Engineer: The target is a bacterial DUF1203 domain-containing protein.

Target sequence: MKHNFQIKGIDRANIEHLFQLDEAELAQLDAVKMMVDHKPGFPCRVSLQDAEIGEEVLLFSYDHLKVASPYKGHSPVFVRQNATTAQPQINEVPVMLRHRLLSVRAFDEQAMMQTARTVKGEQLEDTIDELFDDAQIQFLQVHNAGPGCYNCAVERV

Starting minibinder: MTPQEKRLFEKLKPLLEKHLTEPIIKEYHPMYLYQLKQMGLSEEEKDEEFDRRLDEFEEEIKEVEAQ

The two are predicted to dock like this:
Amino acid sequence: MKHNFQIKGIDRANIEHLFQLDEAELAQLDAVKMMVDHKPGFPCRVSLQDAEIGEEVLLFSYDHLKVASPYKGHSPVFVRQNATTAQPQINEVPVMLRHRLLSVRAFDEQAMMQTARTVKGEQLEDTIDELFDDAQIQFLQVHNAGPGCYNCAVERV
Amino acid sequence: MTPQEKRLFEKLKPLLEKHLTEPIIKEYHPMYLYQLKQMGLSEEEKDEEFDRRLDEFEEEIKEVEAQ
């Protein structure tokens, strides 16, 4: 591995206000409470762990790329009600990503997408290392293939 | 589950069974339903949009299989 990376989930502080809303307020934001009834199936983007059976999660549209770029965007995400912000180590890939099909999107410093690759989650470390061979690539965003839901960001370290 | 939601799940399931386990296939269905709802489409338009999205996903799967 030629490049060091660090995966970053959603900081709970950025979305914590959603857990204080009542059902009517959540409905106005198109946010949906769900009870986890199978695992895997509810990958939390704050803790970067699949939620446990019996937990409550929130499904909502998250602005994962909020920049002045044609690639600004949002996608539905799950977040566990009681999640703490994930702290992955350098070069650590959270297990929840390893058993999914991923769309790995590579951006330059102006947040212009330079390339994208669909890979098995087991190949994510090697994919990150290959993409970071291009010095123009500043960061990655990892989505699920298919629905295209955002999972996490990948930073160079 | 509404009859449309059930029909959409039955289209999704066989596409994914070779690549993902059933619990993860069950994850994708509510994600697609959420996205379709946010688009403000008629029921017929939802079916057409879902089929288009499944065609796109099938192309992603072909990319993985070619690696």

Analyst: Every structure and binding effect here is computed, not measured.

Engineer: What happens to binding when the binder carries I24T, Y28L, E60Y and I61D?

Analyst: It probably deteriorates sharply, and no reliable pose emerges. In the starting design, our reference, I24 rests against the target's P40, H99 and R100, Y28 meets P147, and E60 hydrogen-bonds to the G146 backbone. I61 grazes L101. Smaller side chains at 24 and 28 may cover too little surface, but no mutation is isolated.

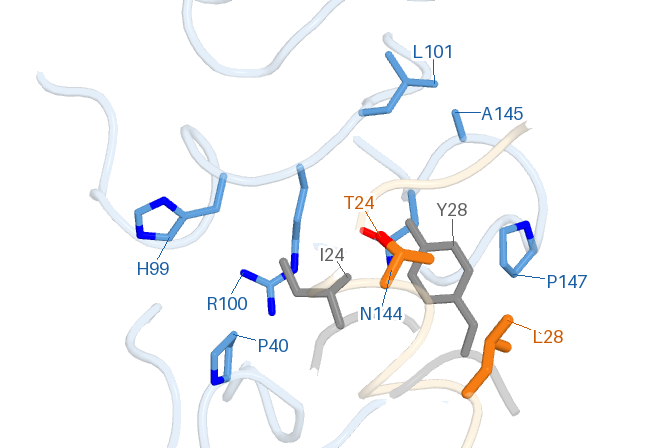
I24T and Y28L near the target's P40, R100 and P147, with old side chains gray, new ones orange and target residues blue. Throughout, dashed lines are the polar contacts of just the one model drawn; the text goes by what most predictions agree on, which may be fewer bonds.

Engineer: Explain briefly how E27K with Q35L changes binding.

Analyst: The pair is predicted to erode it severely, leaving placement uncertain. E27 forms a salt bridge with the target's R100 and a hydrogen bond with N144, while Q35 bonds to the P147 backbone. Lysine could repel R100, and leucine's side chain cannot hydrogen-bond.

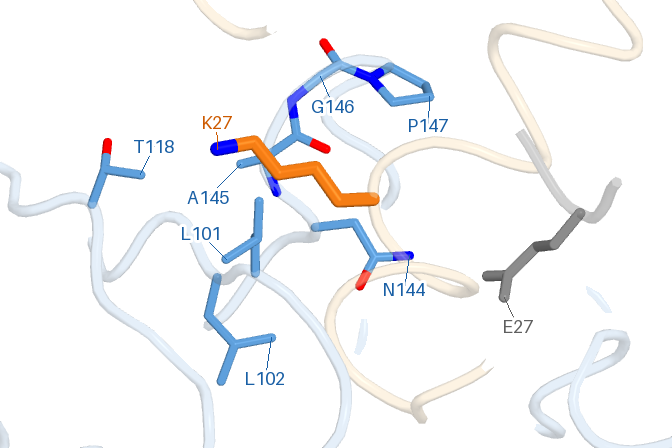
E27K, overlaid on the earlier pose, with the target's L101, N144 and P147.

Engineer: P23E with E60Q would impair recognition of the target. True?

Analyst: Not true; predicted recognition stays steady, so we keep the reference. E23 retains the target's P40 but loses the backbone hydrogen bond to H38, and I24 loses its contacts. Q60 preserves the G146 bond and adds T118, perhaps compensating.

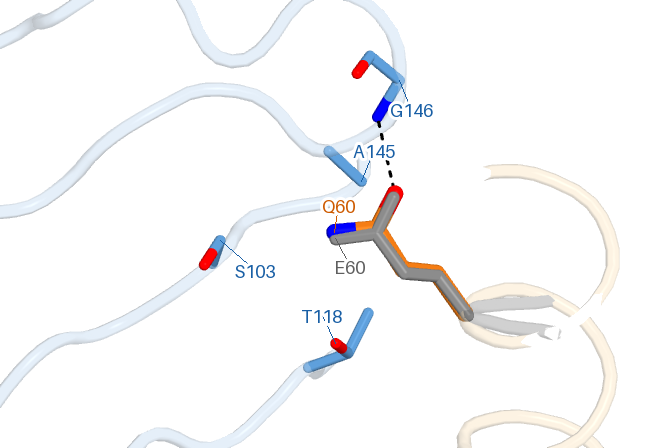
E60Q beside the target's T118, A145 and G146.

Engineer: Does T21S bring stronger binding than the reference?

Analyst: Yes, stronger binding is predicted, and this becomes the reference. Neither residue at this loop position steadily touches the target. Elsewhere, Y28 gains the target's N144 and E60 gains T118, suggesting an indirect effect on how the helices sit.

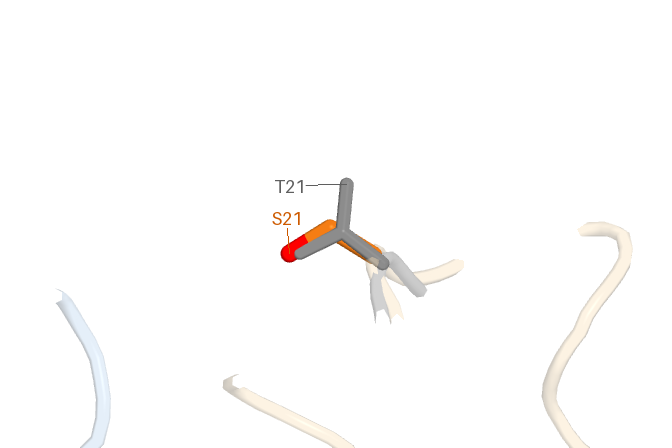
T21S, with no target residue close enough to draw.

Engineer: How does binding respond to E27H and Y34K?

Analyst: It probably falls steeply, with no dependable pose. Histidine gives up the charge paired with the target's R100. Y34 lies against L59, F60 and P76 and bonds to the D30 and S61 backbones, a largely nonpolar setting that may suit lysine poorly.

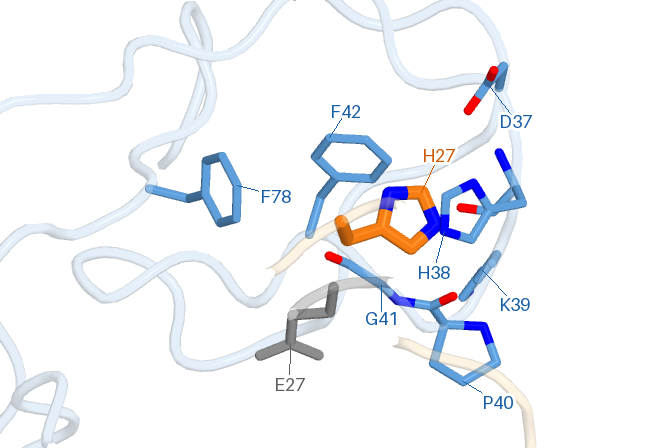
E27H, superimposed on the earlier pose, near the target's H38, P40 and G41.

Engineer: Describe the effect of P14A with P23E.

Analyst: They boost predicted binding and are carried forward. Position 14, in the first helix, has no steady target contact either way. E23 keeps the target's P40 and the H38 hydrogen bond, and now also leans on H38, while M31 gains V77. Replacing prolines may favor the helices, though P23E brought no gain alongside E60Q.

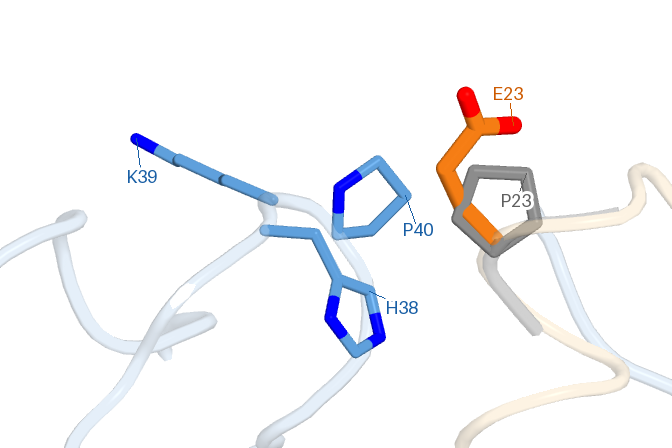
P23E beside the target's H38, K39 and P40.

Engineer: Would L20V, K26Q, Y34H and F57S together impair recognition?

Analyst: Yes, the predicted impairment is large. V20 loses leucine's contact with the target's R100 and only skims L101, while Q26 hardly reaches H38. H34 keeps the D30 hydrogen bond but loses the one to S61. S57 bonds to the G146 backbone but gives up phenylalanine's packing against A145 and G146. Shorter side chains plausibly thin the interface.

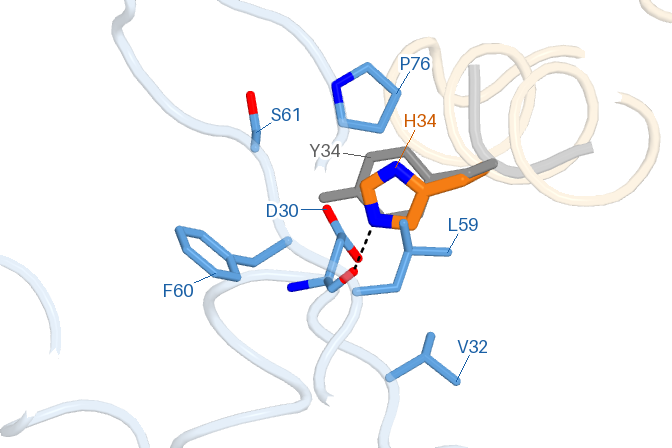
Y34H among the target's D30, L59, F60, S61 and P76.

Engineer: Do L20F, E27F, Y34K and E60N strengthen binding?

Analyst: No, modelled binding weakens greatly, without a credible pose. F27 cannot form a salt bridge with the target's R100, and Y34's ring is gone again. F20 might crowd L101, and the shorter N60 might miss G146. Their separate effects are unknown.

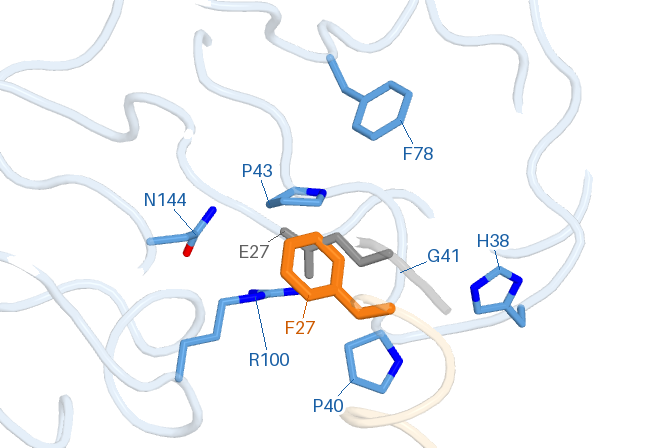
E27F near the target's P40, P43, R100 and N144.

Engineer: What happens with E23N, I24Q, K26H and M31W?

Analyst: Binding probably deteriorates badly, and the pose is unresolved. The first three alter the binder's contacts around the target's H38 and P40. M31 nestles among L59, P76, V77, F78, P147 and C149, where rigid tryptophan may not fit as flexible methionine does.

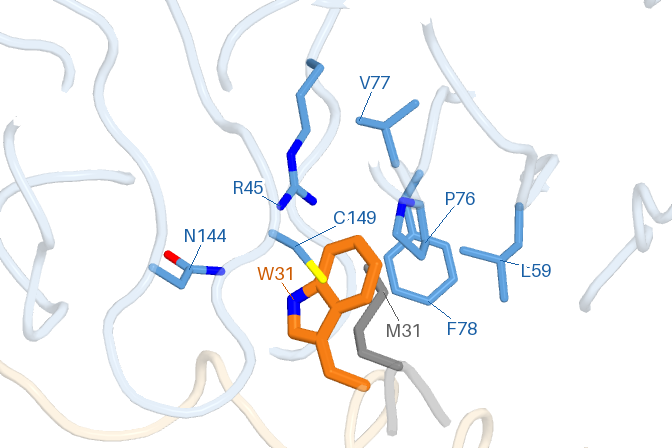
M31W with the target's L59, P76, F78 and C149.

Engineer: Explain how Y28D, Y32F, I61H and Q67M change binding.

Analyst: They erode it heavily in the prediction, which finds no trustworthy arrangement. Both tyrosines cover the target's P147, and aromatic rings suit proline's surface. Phenylalanine keeps a ring, but aspartate substitutes a charge. H61 puts a polar group near L101, and M67 replaces the residue bonding to the T118 backbone. Any could contribute.

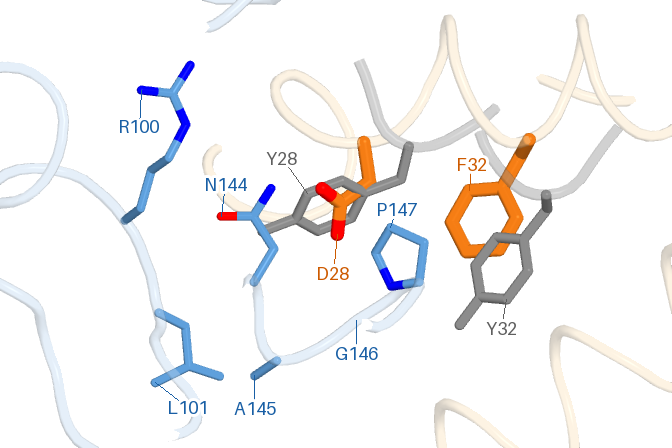
Y28D and Y32F beside the target's N144, G146 and P147.

Engineer: Q38M with E60Q would impair recognition. True?

Analyst: Not true; it is expected to hold steady, and the reference stands. M38 settles against the target's D30, which glutamine only brushed. Q60 loses T118 but keeps A145 and the G146 hydrogen bond, so that bond apparently needs no negative charge.

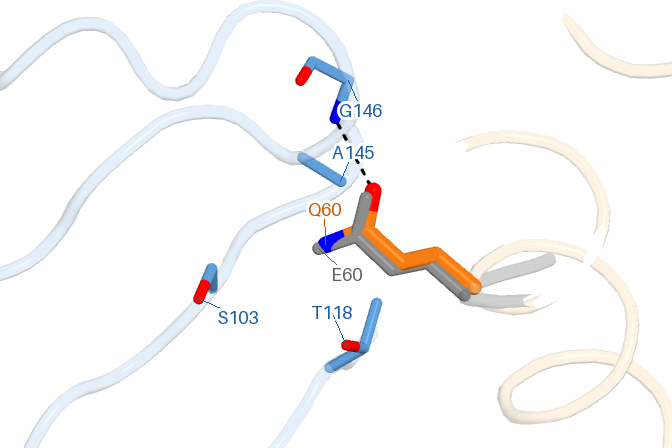
E60Q near the target's S103, T118, A145 and G146.

Engineer: Do Y32E and E63M give stronger binding?

Analyst: No, predicted binding is far weaker. E32 touches the target's C149 instead of G146 and P147. M63 loses glutamate's hydrogen bonds to T118's side chain and backbone. The binder shifts, and I24 leaves P40 and R100, suggesting that one or both original residues hold it in place.

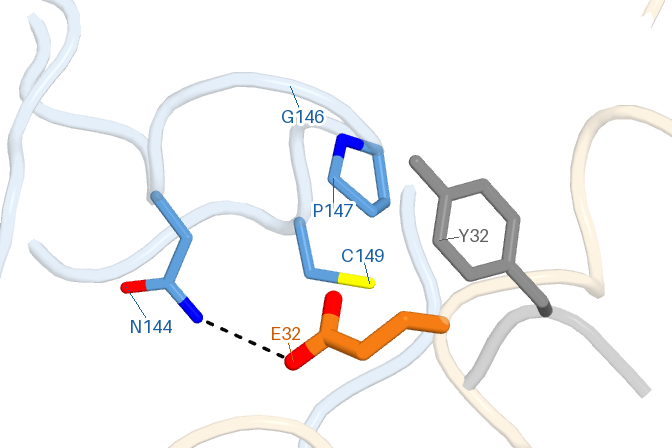
Y32E with the target's G146, P147 and C149.

Engineer: What becomes of binding with L20E, E27Q, M31F and V64E?

Analyst: It probably drops sharply, with no convincing pose. L20 and V64 both touch the target's L101, where new charges may be costly. Q27 lacks the charge to pair with R100, and F31 brings a rigid ring into methionine's niche.

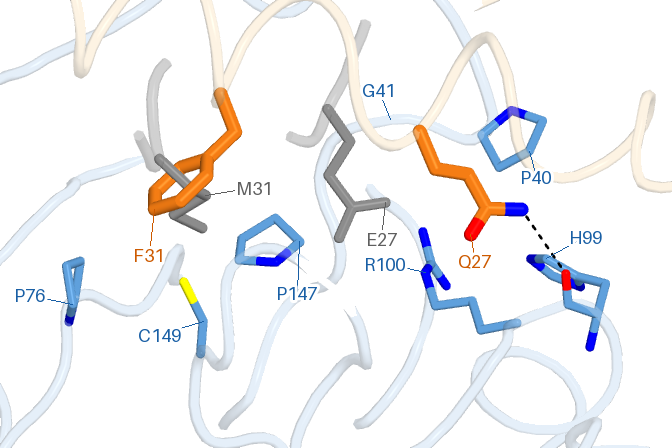
M31F and E27Q near the target's P40, P76, R100 and P147.

Engineer: Sum up the effect of Q35M with Q38R.

Analyst: They leave predicted binding as is, and neither is kept. M35 trades the hydrogen bond to the target's P147 for nonpolar contact, while R38 forms a salt bridge with D30. Y32 loses G146. Gains and losses may cancel.

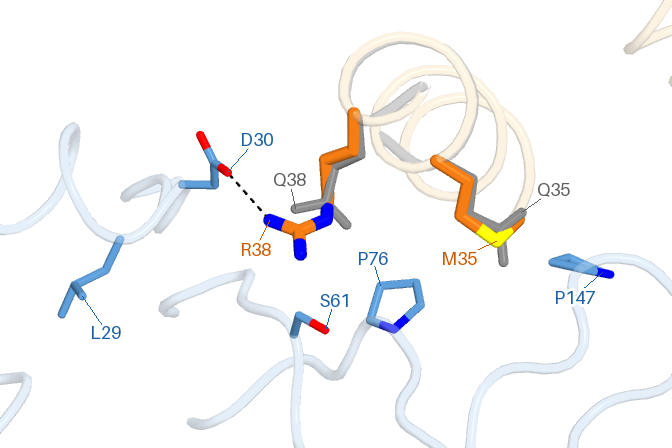
Q35M and Q38R beside the target's D30, P76 and P147.

Engineer: I24H, Y32T, Q35K and F57Q would impair recognition. Is that so?

Analyst: Yes, severely, according to the prediction, which cannot place the binder reliably. Y32, Q35 and F57 line the target's A145 to P147 loop, and I24 meets P40 and R100. Losing two rings and an isoleucine while adding a charge probably sacrifices nonpolar fit.

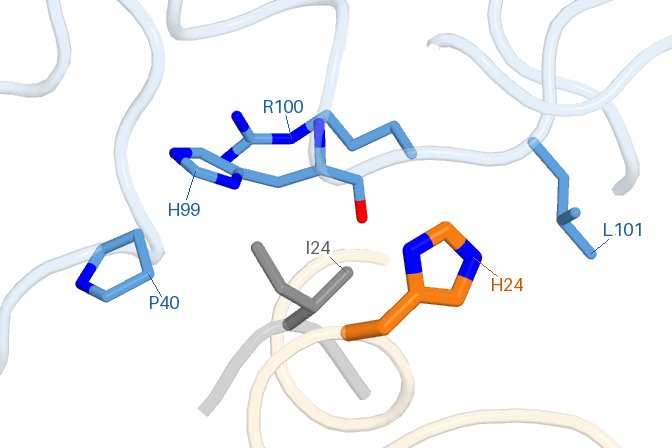
I24H, overlaid on the earlier pose, with the target's P40, H99 and R100.

Engineer: Does E23L alone strengthen binding?

Analyst: No, computed binding weakens greatly, and the pose becomes uncertain. E23 touches the target's H38 and P40, but its hydrogen bond involves backbone, and uncharged proline also served here. The contacts don't explain this loss.

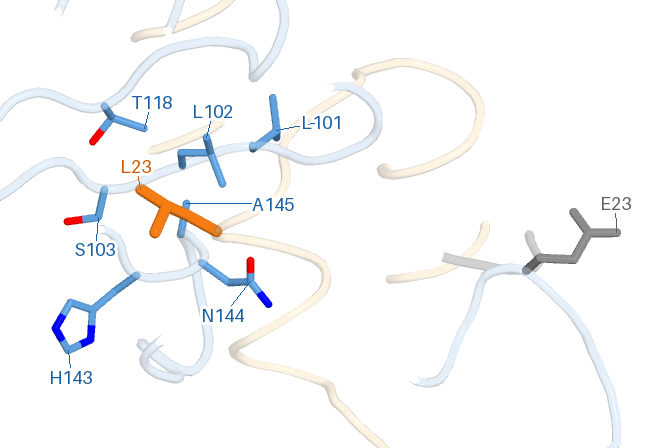
E23L, superimposed on the earlier pose, near the target's L101, T118 and N144.

Engineer: What happens when the binder carries P30L, Q38M, E60Q and I61V?

Analyst: Binding probably improves, making this the reference. The binder's L30 keeps proline's contact with the target's M34 and adds F42. M38 meets D30, Q60 preserves glutamate's contacts, and V61 still grazes L101. Y28 gains a bond to the L101 backbone, though E27 loses its bond to N144. Q38M with E60Q was neutral before, which points toward P30L, I61V or the combination.

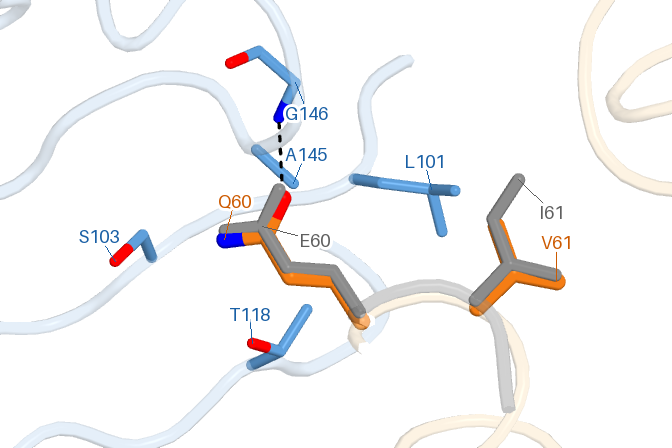
E60Q and I61V near the target's L101, T118, A145 and G146.

Engineer: Explain briefly what F57N and Q67F do.

Analyst: They erode predicted binding. The smaller N57 retains the target's G146 but loses A145. At the binder's end, F67 loses glutamine's hydrogen bond to T118 and finds no steady partner. Either loss could account for it.

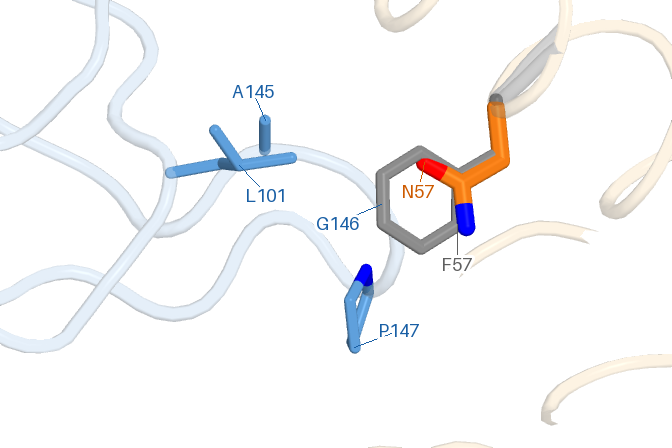
F57N beside the target's L101, A145 and G146.

Engineer: E23I, L30F, Q60E and V61A would impair recognition. True?

Analyst: Not true; modelled recognition stays level, so the reference remains. I23 keeps the target's H38 and P40, which argues against nonpolar character alone explaining E23L. F30 keeps M34 and exchanges F42 for L59 and F78. E60 matches glutamine's contacts, while A61 no longer reaches L101.

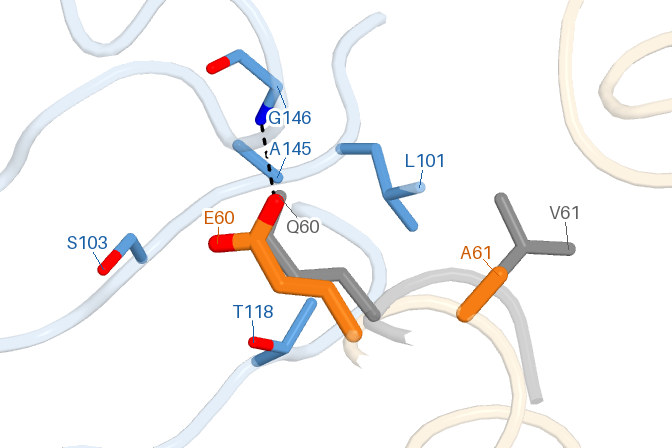
Q60E and V61A with the target's L101, T118, A145 and G146.

Engineer: Which design is best overall?

Analyst: The one carrying P14A, T21S, P23E, P30L, Q38M, E60Q and I61V. It is predicted to bind far better than the start, with a confidently modelled interface.

Final sequence: MTPQEKRLFEKLKALLEKHLSEEIIKEYHLMYLYQLKMMGLSEEEKDEEFDRRLDEFEEQVKEVEAQ

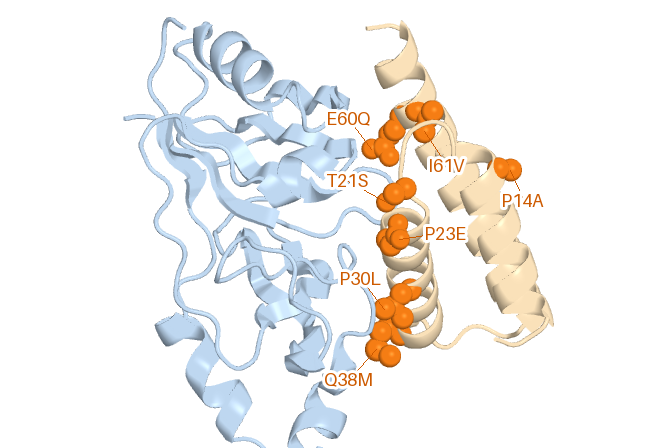
The final complex, with the target pale blue, the binder pale orange and side chains that differ from the start as orange spheres.

Engineer: What does this target want from a binder?

Analyst: The predictions favor a largely nonpolar face on the binder's second helix. Flexible M31 sits among the target's L59, P76 and F78, with Y34 beside it, and Y28 and Y32 cover P147. Leucine or phenylalanine at 30 reaches the target's M34, while L20 and I24 flank R100. E27 supplies the negative charge for that arginine.

On the third helix, they favor F57 against the target's A145, glutamate or glutamine at 60 for the G146 backbone, and nonpolar V64 near L101. E63 and the terminal Q67 hydrogen-bond to T118. Positions 35 and 38 appear more tolerant.

The predictions disfavor leucine at 23, losing the charge at 27, rings at 31, and small or charged replacements for the contacting aromatics. Apart from E23L, those warnings come from combined mutations, so each position's share remains an inference.